Nanobody mutations against an LpdD-like chaperone-like domain

An arginine near the C-terminus marks one end of a helical site on this target, an LpdD-like chaperone-like domain-containing protein from Peptococcaceae. All structures and outcomes below came from prediction rather than measurement, and real binding may differ.

Target sequence: MAKSSTIQLATGSGRFRISLLLYDTGSGLHGFLVGGDKPHVGGVVLALPRPSLSGHGVGVDCYITPVPGHKDTEVARPLAEKLARVLNQVVVISAGIHLEKLSPDELVQVEEGCDSLAVQALAALRSS

Starting nanobody: EVQLVESGGGLVQAGGSLRLSCVASGITIKGDILAWYRQPPGNERDWVATIDGGKTFYADSVKGRFTVSRDNAKNTLYLQMNSLEPEDTATYYCWDIENNIWGQGTLVTVSS

Co-folded model of the target and the binder:
């Protein structure tokens, strides 16, 4: 009945290559954010849109379940939050980026990659 | 009437600079997530840069050469493009992600 679609996106190169697979249900998104040398499951972020507390636009509450010892959800949270806020839809992201021994500069590169994926996803979802 | 209007495009030699402007009317862009995209001739629209609050993000191909900025008093988004290369030739679009509004585009042609 409802048409569902899969969106597959990637950005970056080498060890900073990250990819996002989204399944669009029509009323929410399931996503898998993976990257680095050893893709895995490092945690889950659930982003729930709500009316903004200021009365202007959409706010988002995030619920995070990290796998102990992994920081993947720290990178995935801004991505999930942005998608949920702009689309006003529930978003869940399972994240598995190999993040061990990242320098501060390298972490910035990964964060920039995630922002790129969020914007690309919004463009794909809103252009149709 | 809600519009985003790009300007500042044109023909420039490789190594040159251009500053693109995107003026919003009918909406206030303060606080919005705003982006620049570009569409090279015969190709798909590619992400260039995003400004989200006080944070800016850039595609690898333009990092260090392009700077996105916003002047809330003028309700205007800017893209400063330095060290232009022929591969930067494209129609450049601004996008207010929050309101899902695109501009009509401004053409940048970089000659070798």
């Amino acid at each position: 009945m409802a048409k569902s679609s899969t969106i597959q996106l990637a950005t970056g190169s080498g060890r900073f290559r990250i990819s996002l697979l989204l399944y669009d249900t029509g009323s929410g998104l399931h996503g898998f954010l993976v990257g680095g040398d050893k893709p895995h499951v490092g945690g889950v972020v659930l982003a729930l849109p709500r009316p903004s507390l200021s009365g202007h636009g959409v706010g988002v509450d995030c619920y995070i379940t990290p796998v102990p010892g992994h920081k993947d959800t720290e990178v995935a949270r801004p991505l999930a939050e942005k998608l949920a806020r702009v689309l006003n839809q529930v978003v869940v992201i399972s994240a598995g980026i190999h993040l061990e021994k990242l320098s501060p500069d390298e972490l910035v590169q990964v964060e920039e990659g995630c922002d790129s994926l969020a914007v690309q996803a919004l463009a794909a979802l809103r252009s149709s | 009437e809600v519009q985003l209007v790009e300007s500042g495009g044109g023909l420039v030699q490789a190594g040159g600079s251009l500053r693109l402007s995107c003026v919003a009317s009918g909406i206030t862009i303060k606080g919005d997530i705003l982006a620049w995209y570009r569409q090279p001739p015969g190709n798909e629209r590619d992400w260039v840069a995003t400004i989200d609050g006080g944070k800016t993000f850039y595609a690898d191909s333009v990092k260090g050469r392009f700077t996105v900025s916003r002047d809330n008093a003028k309700n205007t988004l800017y893209l400063q493009m330095n060290s232009l290369e022929p591969e930067d030739t494209a129609t450049y679009y601004c996008w207010d992600i929050e309101n899902n509004i695109w501009g009509q585009g401004t053409l940048v042609t970089v000659s070798s």

Numbering is sequential along each chain, with no antibody scheme applied. That arginine, Arg126, lay beside a hydrophobic patch formed by the target's Val86, Val119, Leu122 and Ala123. The site also held basic Lys82 and Arg85 and acidic Glu112 and Asp115. Each variant was made from the best nanobody so far, called the parent sequence, and compared with it.

1. Threonine 50 to lysine in CDR2, with tryptophan 95 to valine and glutamate 98 to glutamine in CDR3, was predicted to be very damaging. No reliable pose emerged. In the parent, Thr50 and Trp95 covered the target's Val119, Leu122 and Ala123, while Glu98 paired with its Arg85. Added charge, lost bulk or the missing salt bridge could each have been responsible.

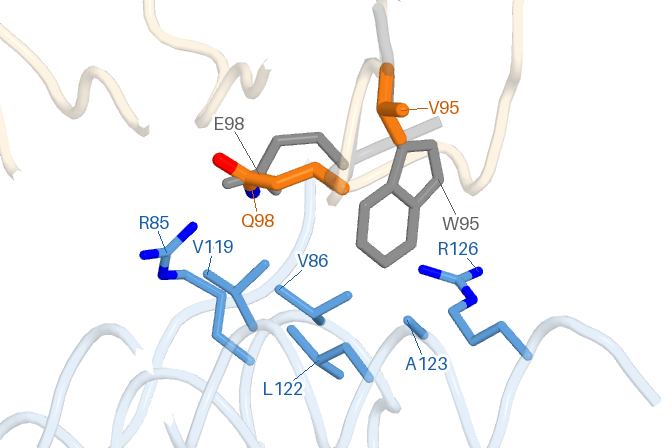
Tryptophan 95 to valine and glutamate 98 to glutamine, overlaid on the parent pose near target Arg85, Leu122 and Ala123, with old side chains gray, new ones orange and target residues blue. Here and below, any dashes link polar atoms that lie close in one sampled model; some don't hold up in repeat predictions, and the text doesn't count them.

2. The calculation strongly disfavored isoleucine 33 to phenylalanine in CDR1, combined with aspartate 52 to asparagine and phenylalanine 57 to alanine in CDR2. Ile33 had rested against the target's Lys82, Asp52 had formed a salt bridge with that lysine, and Phe57 had covered the target's Glu112 and Asp115. The variant could not be placed confidently, so the cause remained open.

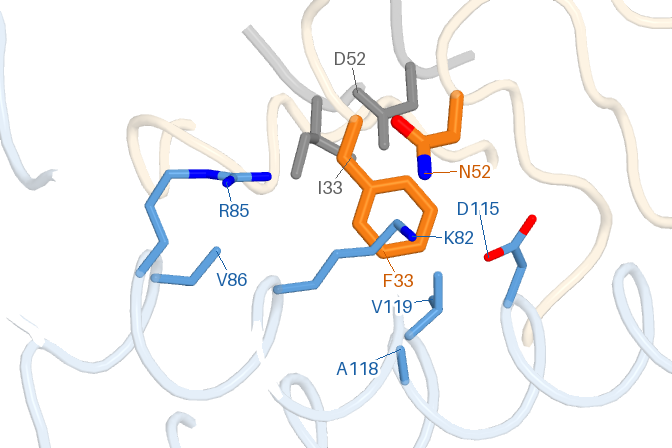
Isoleucine 33 to phenylalanine and aspartate 52 to asparagine, near target Lys82 and Asp115.

3. Isoleucine 33 to leucine with glutamate 98 to lysine was predicted to be damaging. The binding geometry became uncertain. Lysine put a positive charge where glutamate had paired with the target's Arg85, a plausible source of repulsion, although leucine's different branching beside target Lys82 may also have mattered.

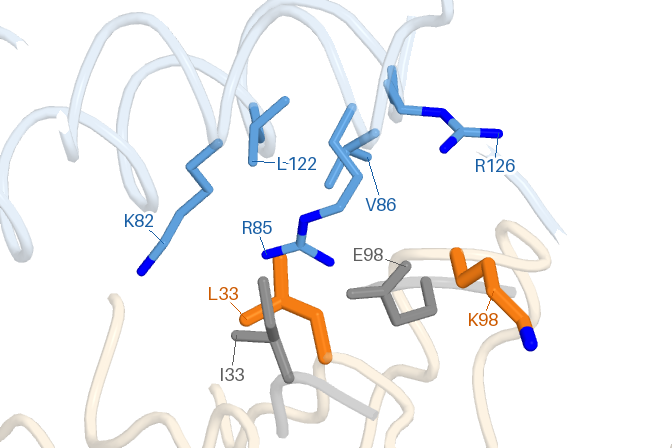
Isoleucine 33 to leucine and glutamate 98 to lysine, near target Lys82 and Arg85.

4. Phenylalanine 57 to leucine, glutamate 98 to serine and, in CDR3, asparagine 100 to valine were together heavily disfavored. They removed the ring lying on the target's Glu112 and Asp115, the acid paired with its Arg85, and the polar group beside its Arg126. No dependable complex was available to separate these effects.

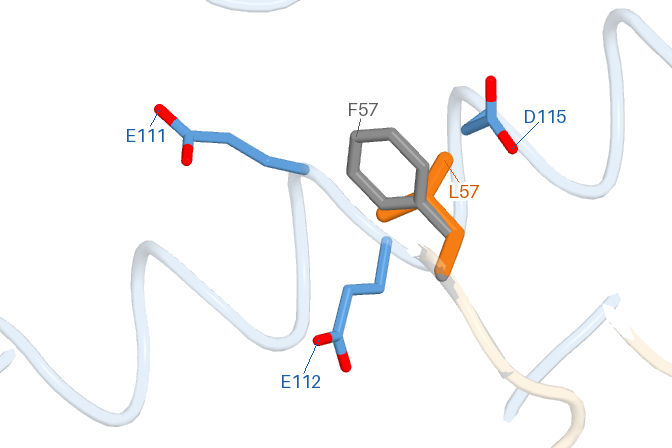
Phenylalanine 57 to leucine, overlaid on the parent pose beside target Glu112 and Asp115.

5. Pairing isoleucine 33 to arginine with asparagine 100 to isoleucine was predicted to be severely damaging. The nanobody found no convincing placement. Arginine may have been repelled by the target's Lys82, which Ile33 had touched, and isoleucine offered no polar partner for the target's Arg126.

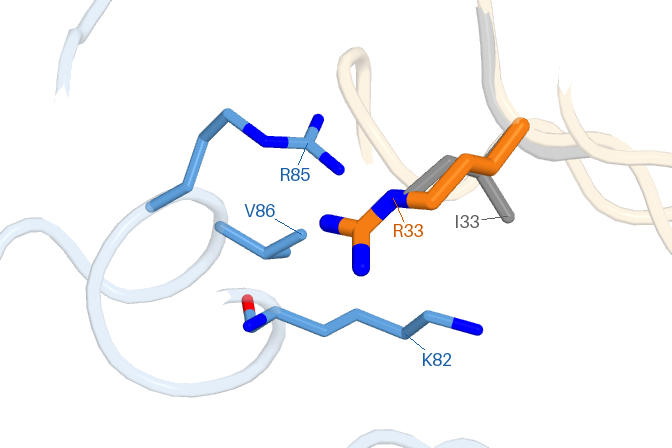
Isoleucine 33 to arginine, overlaid on the parent pose near target Lys82 and Arg85.

6. On its own, asparagine 100 to leucine was disfavored by the calculation. Asn100 had lain against the target's Arg126, whereas the variant had no trustworthy pose. The two side chains are similar in size, which suggested that polarity mattered here.

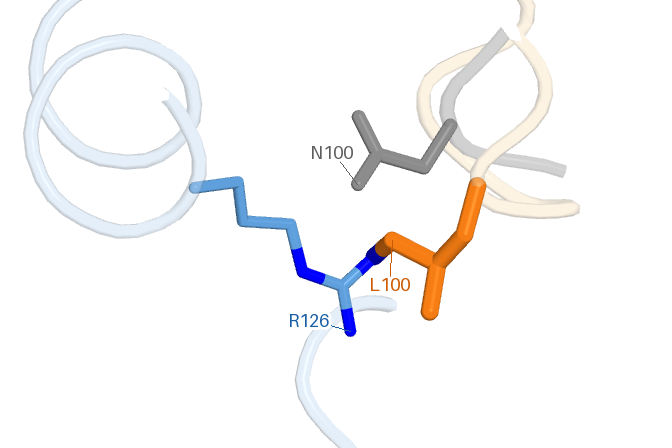
Asparagine 100 to leucine, beside target Arg126.

7. Threonine 50 to valine was predicted to be advantageous. Both residues sat against the target's Val119. Valine keeps threonine's branched shape but has a methyl in place of the hydroxyl, which probably suited this nonpolar neighbor better. The variant became the parent sequence.

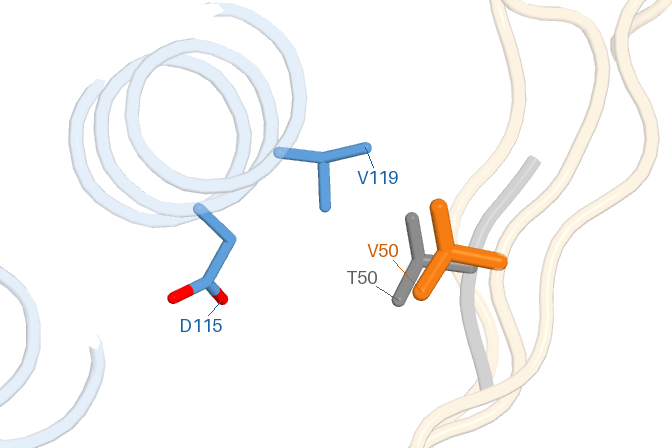
Threonine 50 to valine, near target Val119 and Asp115.

8. Isoleucine 33 to threonine with phenylalanine 57 to tyrosine was predicted to be tolerated, with essentially no change. Thr33 replaced packing against the target's Lys82 with a hydrogen bond. Tyr57 kept the ring on the target's Glu112 and Asp115 and hydrogen-bonded to the latter. These bonds may only have repaid the cost of displacing water, and the parent was retained.

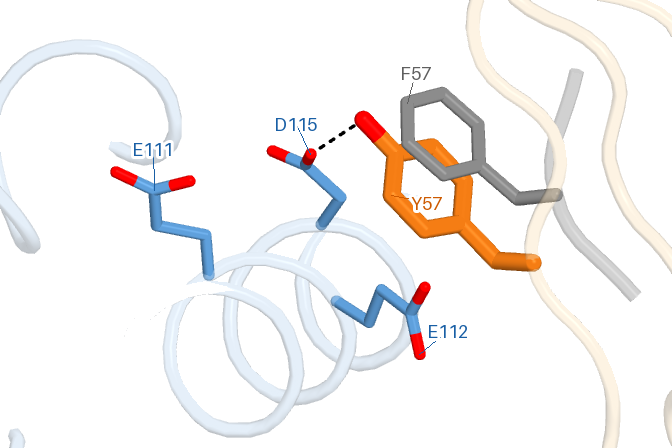
Phenylalanine 57 to tyrosine, beside target Glu112 and Asp115.

9. The combination of aspartate 52 to tyrosine, phenylalanine 57 to glutamine and glutamate 98 to aspartate was strongly disfavored. It gave no credible pose. The acid paired with the target's Lys82 and the ring over its Asp115 were both gone, and the shorter Asp98 may have struggled to reach its Arg85.

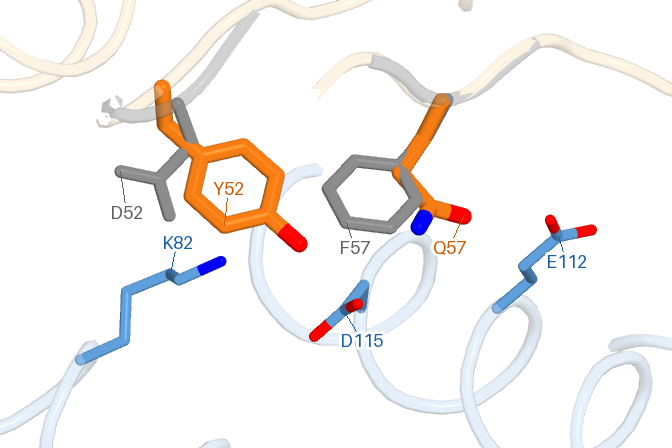
Aspartate 52 to tyrosine and phenylalanine 57 to glutamine, overlaid on the parent pose near target Lys82, Glu112 and Asp115.

10. Asparagine 100 to glutamate was predicted to be damaging. Glu100 stayed against the target's Arg126 and added a salt bridge, but the nanobody shifted. Its Phe57 left target Glu112 for Ser116 and Val119, and its Trp95 lost target Ala123, while framework Tyr37 gained a hydrogen bond to that alanine's backbone. The rearrangement apparently cost more than the charge pair supplied.

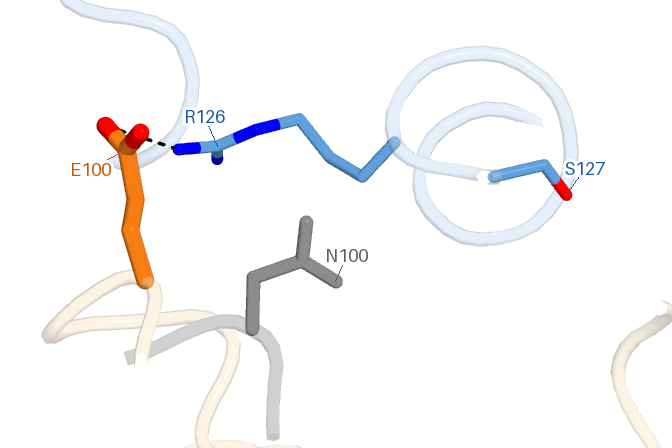
Asparagine 100 to glutamate, near target Arg126 and Ser127.

11. The calculation heavily disfavored two CDR3 mutations, isoleucine 97 to valine and asparagine 100 to arginine. Ile97 had contacted the target's Val119 and Leu122, with its backbone hydrogen-bonded to target Arg126. The variant's position was unresolved, but valine would fill less space, and Arg100 would face another arginine.

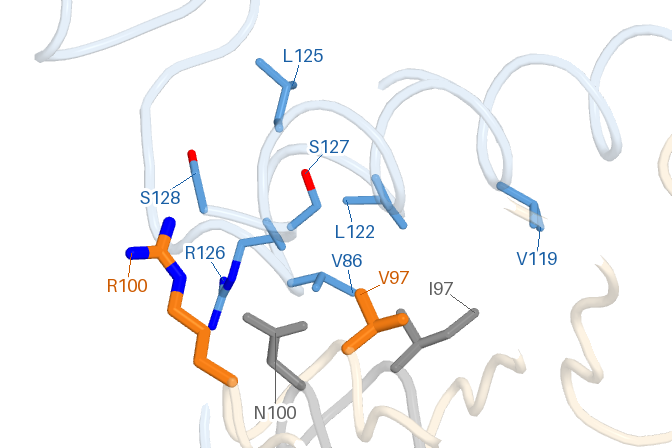
Isoleucine 97 to valine and asparagine 100 to arginine, near target Val119, Leu122 and Arg126.

12. Valine 50 to phenylalanine and lysine 55 to arginine in CDR2, together with asparagine 100 to glutamate, were favored by the calculation. Phe50 extended the contact from the target's Val119 to its Gln120 and Ala123. Arg55 reached target Glu112, where lysine had made no stable contact, and Glu100 formed a salt bridge with target Arg126. The nanobody's Ile33 and Asp52 also closed onto Val119, and its Phe57 met Ser116. Since Glu100 alone had been disfavored, the gain seemed to need one or both CDR2 mutations. All three entered the parent sequence.

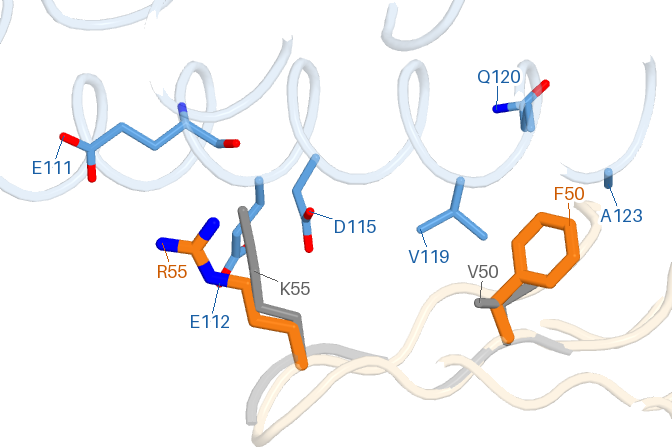
Valine 50 to phenylalanine and lysine 55 to arginine, with the old binder overlaid on the new pose near target Glu112, Val119, Gln120 and Ala123.

13. Within CDR2, phenylalanine 50 to threonine, glycine 54 to aspartate and arginine 55 to lysine were jointly predicted to be very damaging. Thr50 kept only the target's Val119, from which the nanobody's Ile33 and Asp52 withdrew as Phe57 moved in. Lys55 traded target Glu112 for a salt bridge with Asp115, and position 54 still made no lasting contact. Reduced hydrophobic cover was a likely cause, though losing a flexible glycine may have contributed.

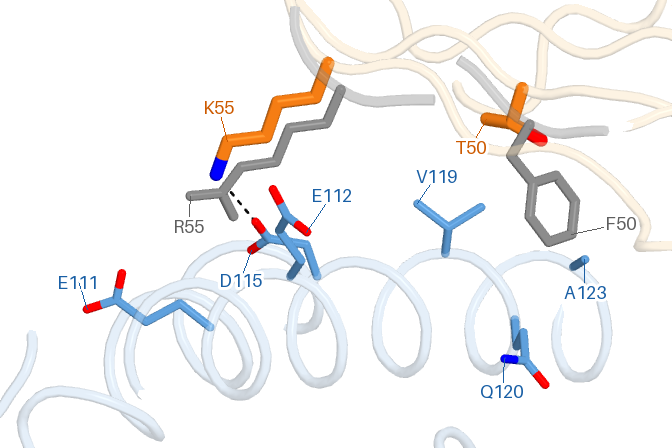
Phenylalanine 50 to threonine and arginine 55 to lysine, near target Glu112, Asp115, Val119 and Ala123.

14. Phenylalanine 57 to tryptophan with glutamate 98 to arginine was strongly disfavored. No reliable complex resulted. Glu98 had paired with the target's Arg85, touched its Val86 and bonded through the backbone to its Arg126, so a positive charge seemed ill suited there. Tryptophan may also have crowded target Asp115 and Ser116, where Phe57 had lain.

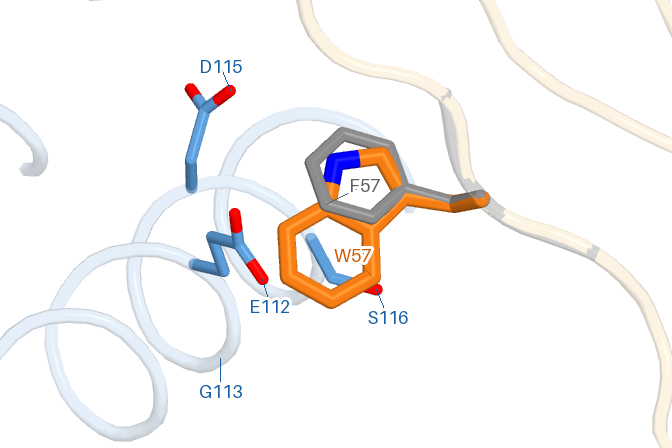
Phenylalanine 57 to tryptophan, overlaid on the parent pose beside target Asp115 and Ser116.

15. Aspartate 52 to serine with glycine 53 to aspartate, neighbors in CDR2, was predicted to be advantageous. The salt bridge to the target's Lys82 passed to position 53, which had made no consistent contact before. Ser52 hydrogen-bonded to the same lysine and no longer touched target Val119. Moving the charge away from that valine while still engaging the lysine may have outweighed Asp53's closeness to the target's Asp115. Both mutations were carried forward.

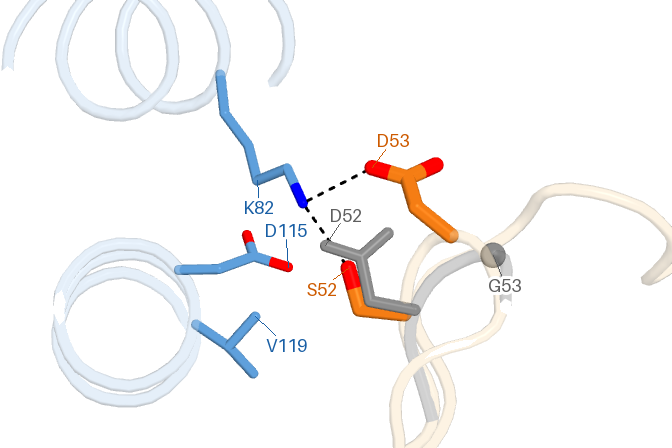
Aspartate 52 to serine and glycine 53 to aspartate, near target Lys82, Asp115 and Val119.

16. Isoleucine 33 to leucine, phenylalanine 50 to tyrosine and phenylalanine 57 to asparagine were predicted to be severely damaging as a set. Leu33 kept the target's Val119 but lost its Lys82. Tyr50 left target Gln120 and Ala123 to hydrogen-bond with Asp115 and the Ser116 backbone, while Asn57 only grazed target Glu112 and Ser116. The nanobody's Arg55 lost its contact with Glu112 and a salt bridge it had made with Asp115. The new hydrogen bonds apparently could not compensate.

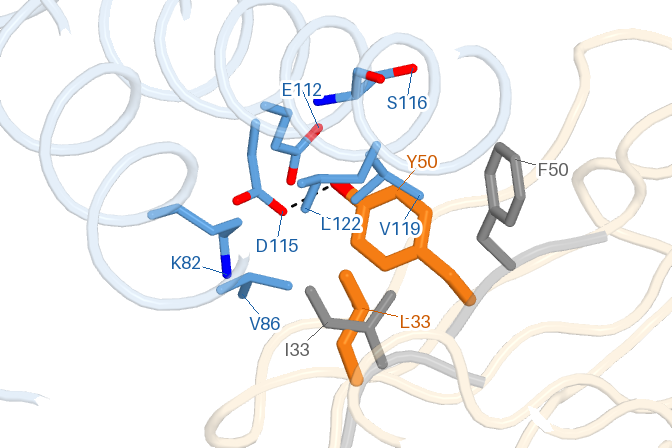
Phenylalanine 50 to tyrosine and isoleucine 33 to leucine, near target Lys82, Asp115, Ser116 and Val119.

17. The calculation strongly disfavored phenylalanine 50 to asparagine, aspartate 53 to tyrosine and phenylalanine 57 to tyrosine. The pose became uncertain. Tyr57 had been tolerated in variant 8, so the likelier causes were the loss of the ring on the target's Val119 and Ala123 and of the acid paired with its Lys82.

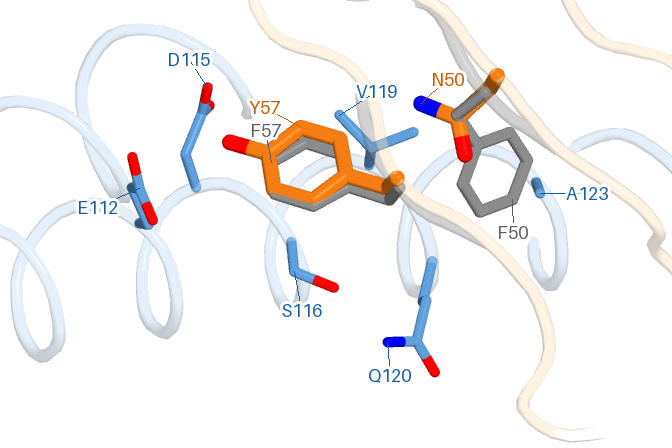
Phenylalanine 50 to asparagine and phenylalanine 57 to tyrosine, overlaid on the parent pose near target Asp115, Val119 and Ala123.

18. Serine 52 to glutamate alone was predicted to be very damaging. Serine had hydrogen-bonded to the target's Lys82, but the variant could not be positioned with confidence. Glutamate may have been too long for the space, and it added negative charge near both the nanobody's Asp53 and the target's Asp115.

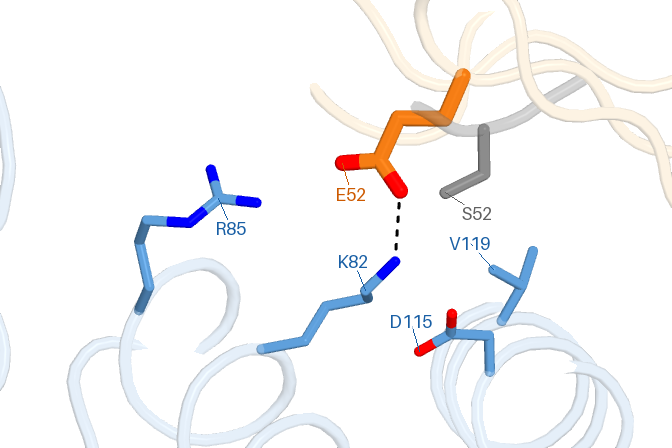
Serine 52 to glutamate, near target Lys82 and Asp115.

Variant 15 was the best overall, carrying Phe50, Ser52, Asp53, Arg55 and Glu100. The calculation favored it by a wide margin over the starting nanobody, with moderate confidence in the interface.

Final nanobody: EVQLVESGGGLVQAGGSLRLSCVASGITIKGDILAWYRQPPGNERDWVAFISDGRTFYADSVKGRFTVSRDNAKNTLYLQMNSLEPEDTATYYCWDIENEIWGQGTLVTVSS

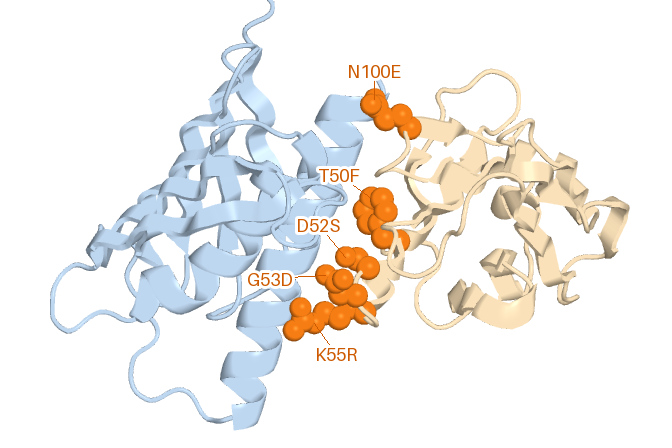
The whole final complex, with the target pale blue, the nanobody pale orange and side chains that differ from the start as orange spheres.

Against this target, the predictions favored a hydrophobic center with matched charges around it. The target's Val119, Leu122 and Ala123 were best covered by phenylalanine at nanobody position 50, alongside Ile33, Trp95 and Ile97. A ring at 57 lay over the target's Asp115 and Ser116, although that position was never varied alone.

At the edges, the favored design met the target's Lys82 with a small polar residue at 52 and an acid at 53, its Arg85 with Glu98, and its Glu112 and Asp115 with Arg55. Glutamate at 100 paired with target Arg126 but was favored only in company with Phe50 and Arg55.

The clearest things to avoid, from single mutations, were glutamate at 52 next to Asp53 and leucine at 100. Combined mutations also argued, less directly, against polar residues at 50, nonaromatic residues at 57 and positive charges at 33, 98 or 100. Extra hydrogen bonds and salt bridges did not improve the prediction when they came with lost packing.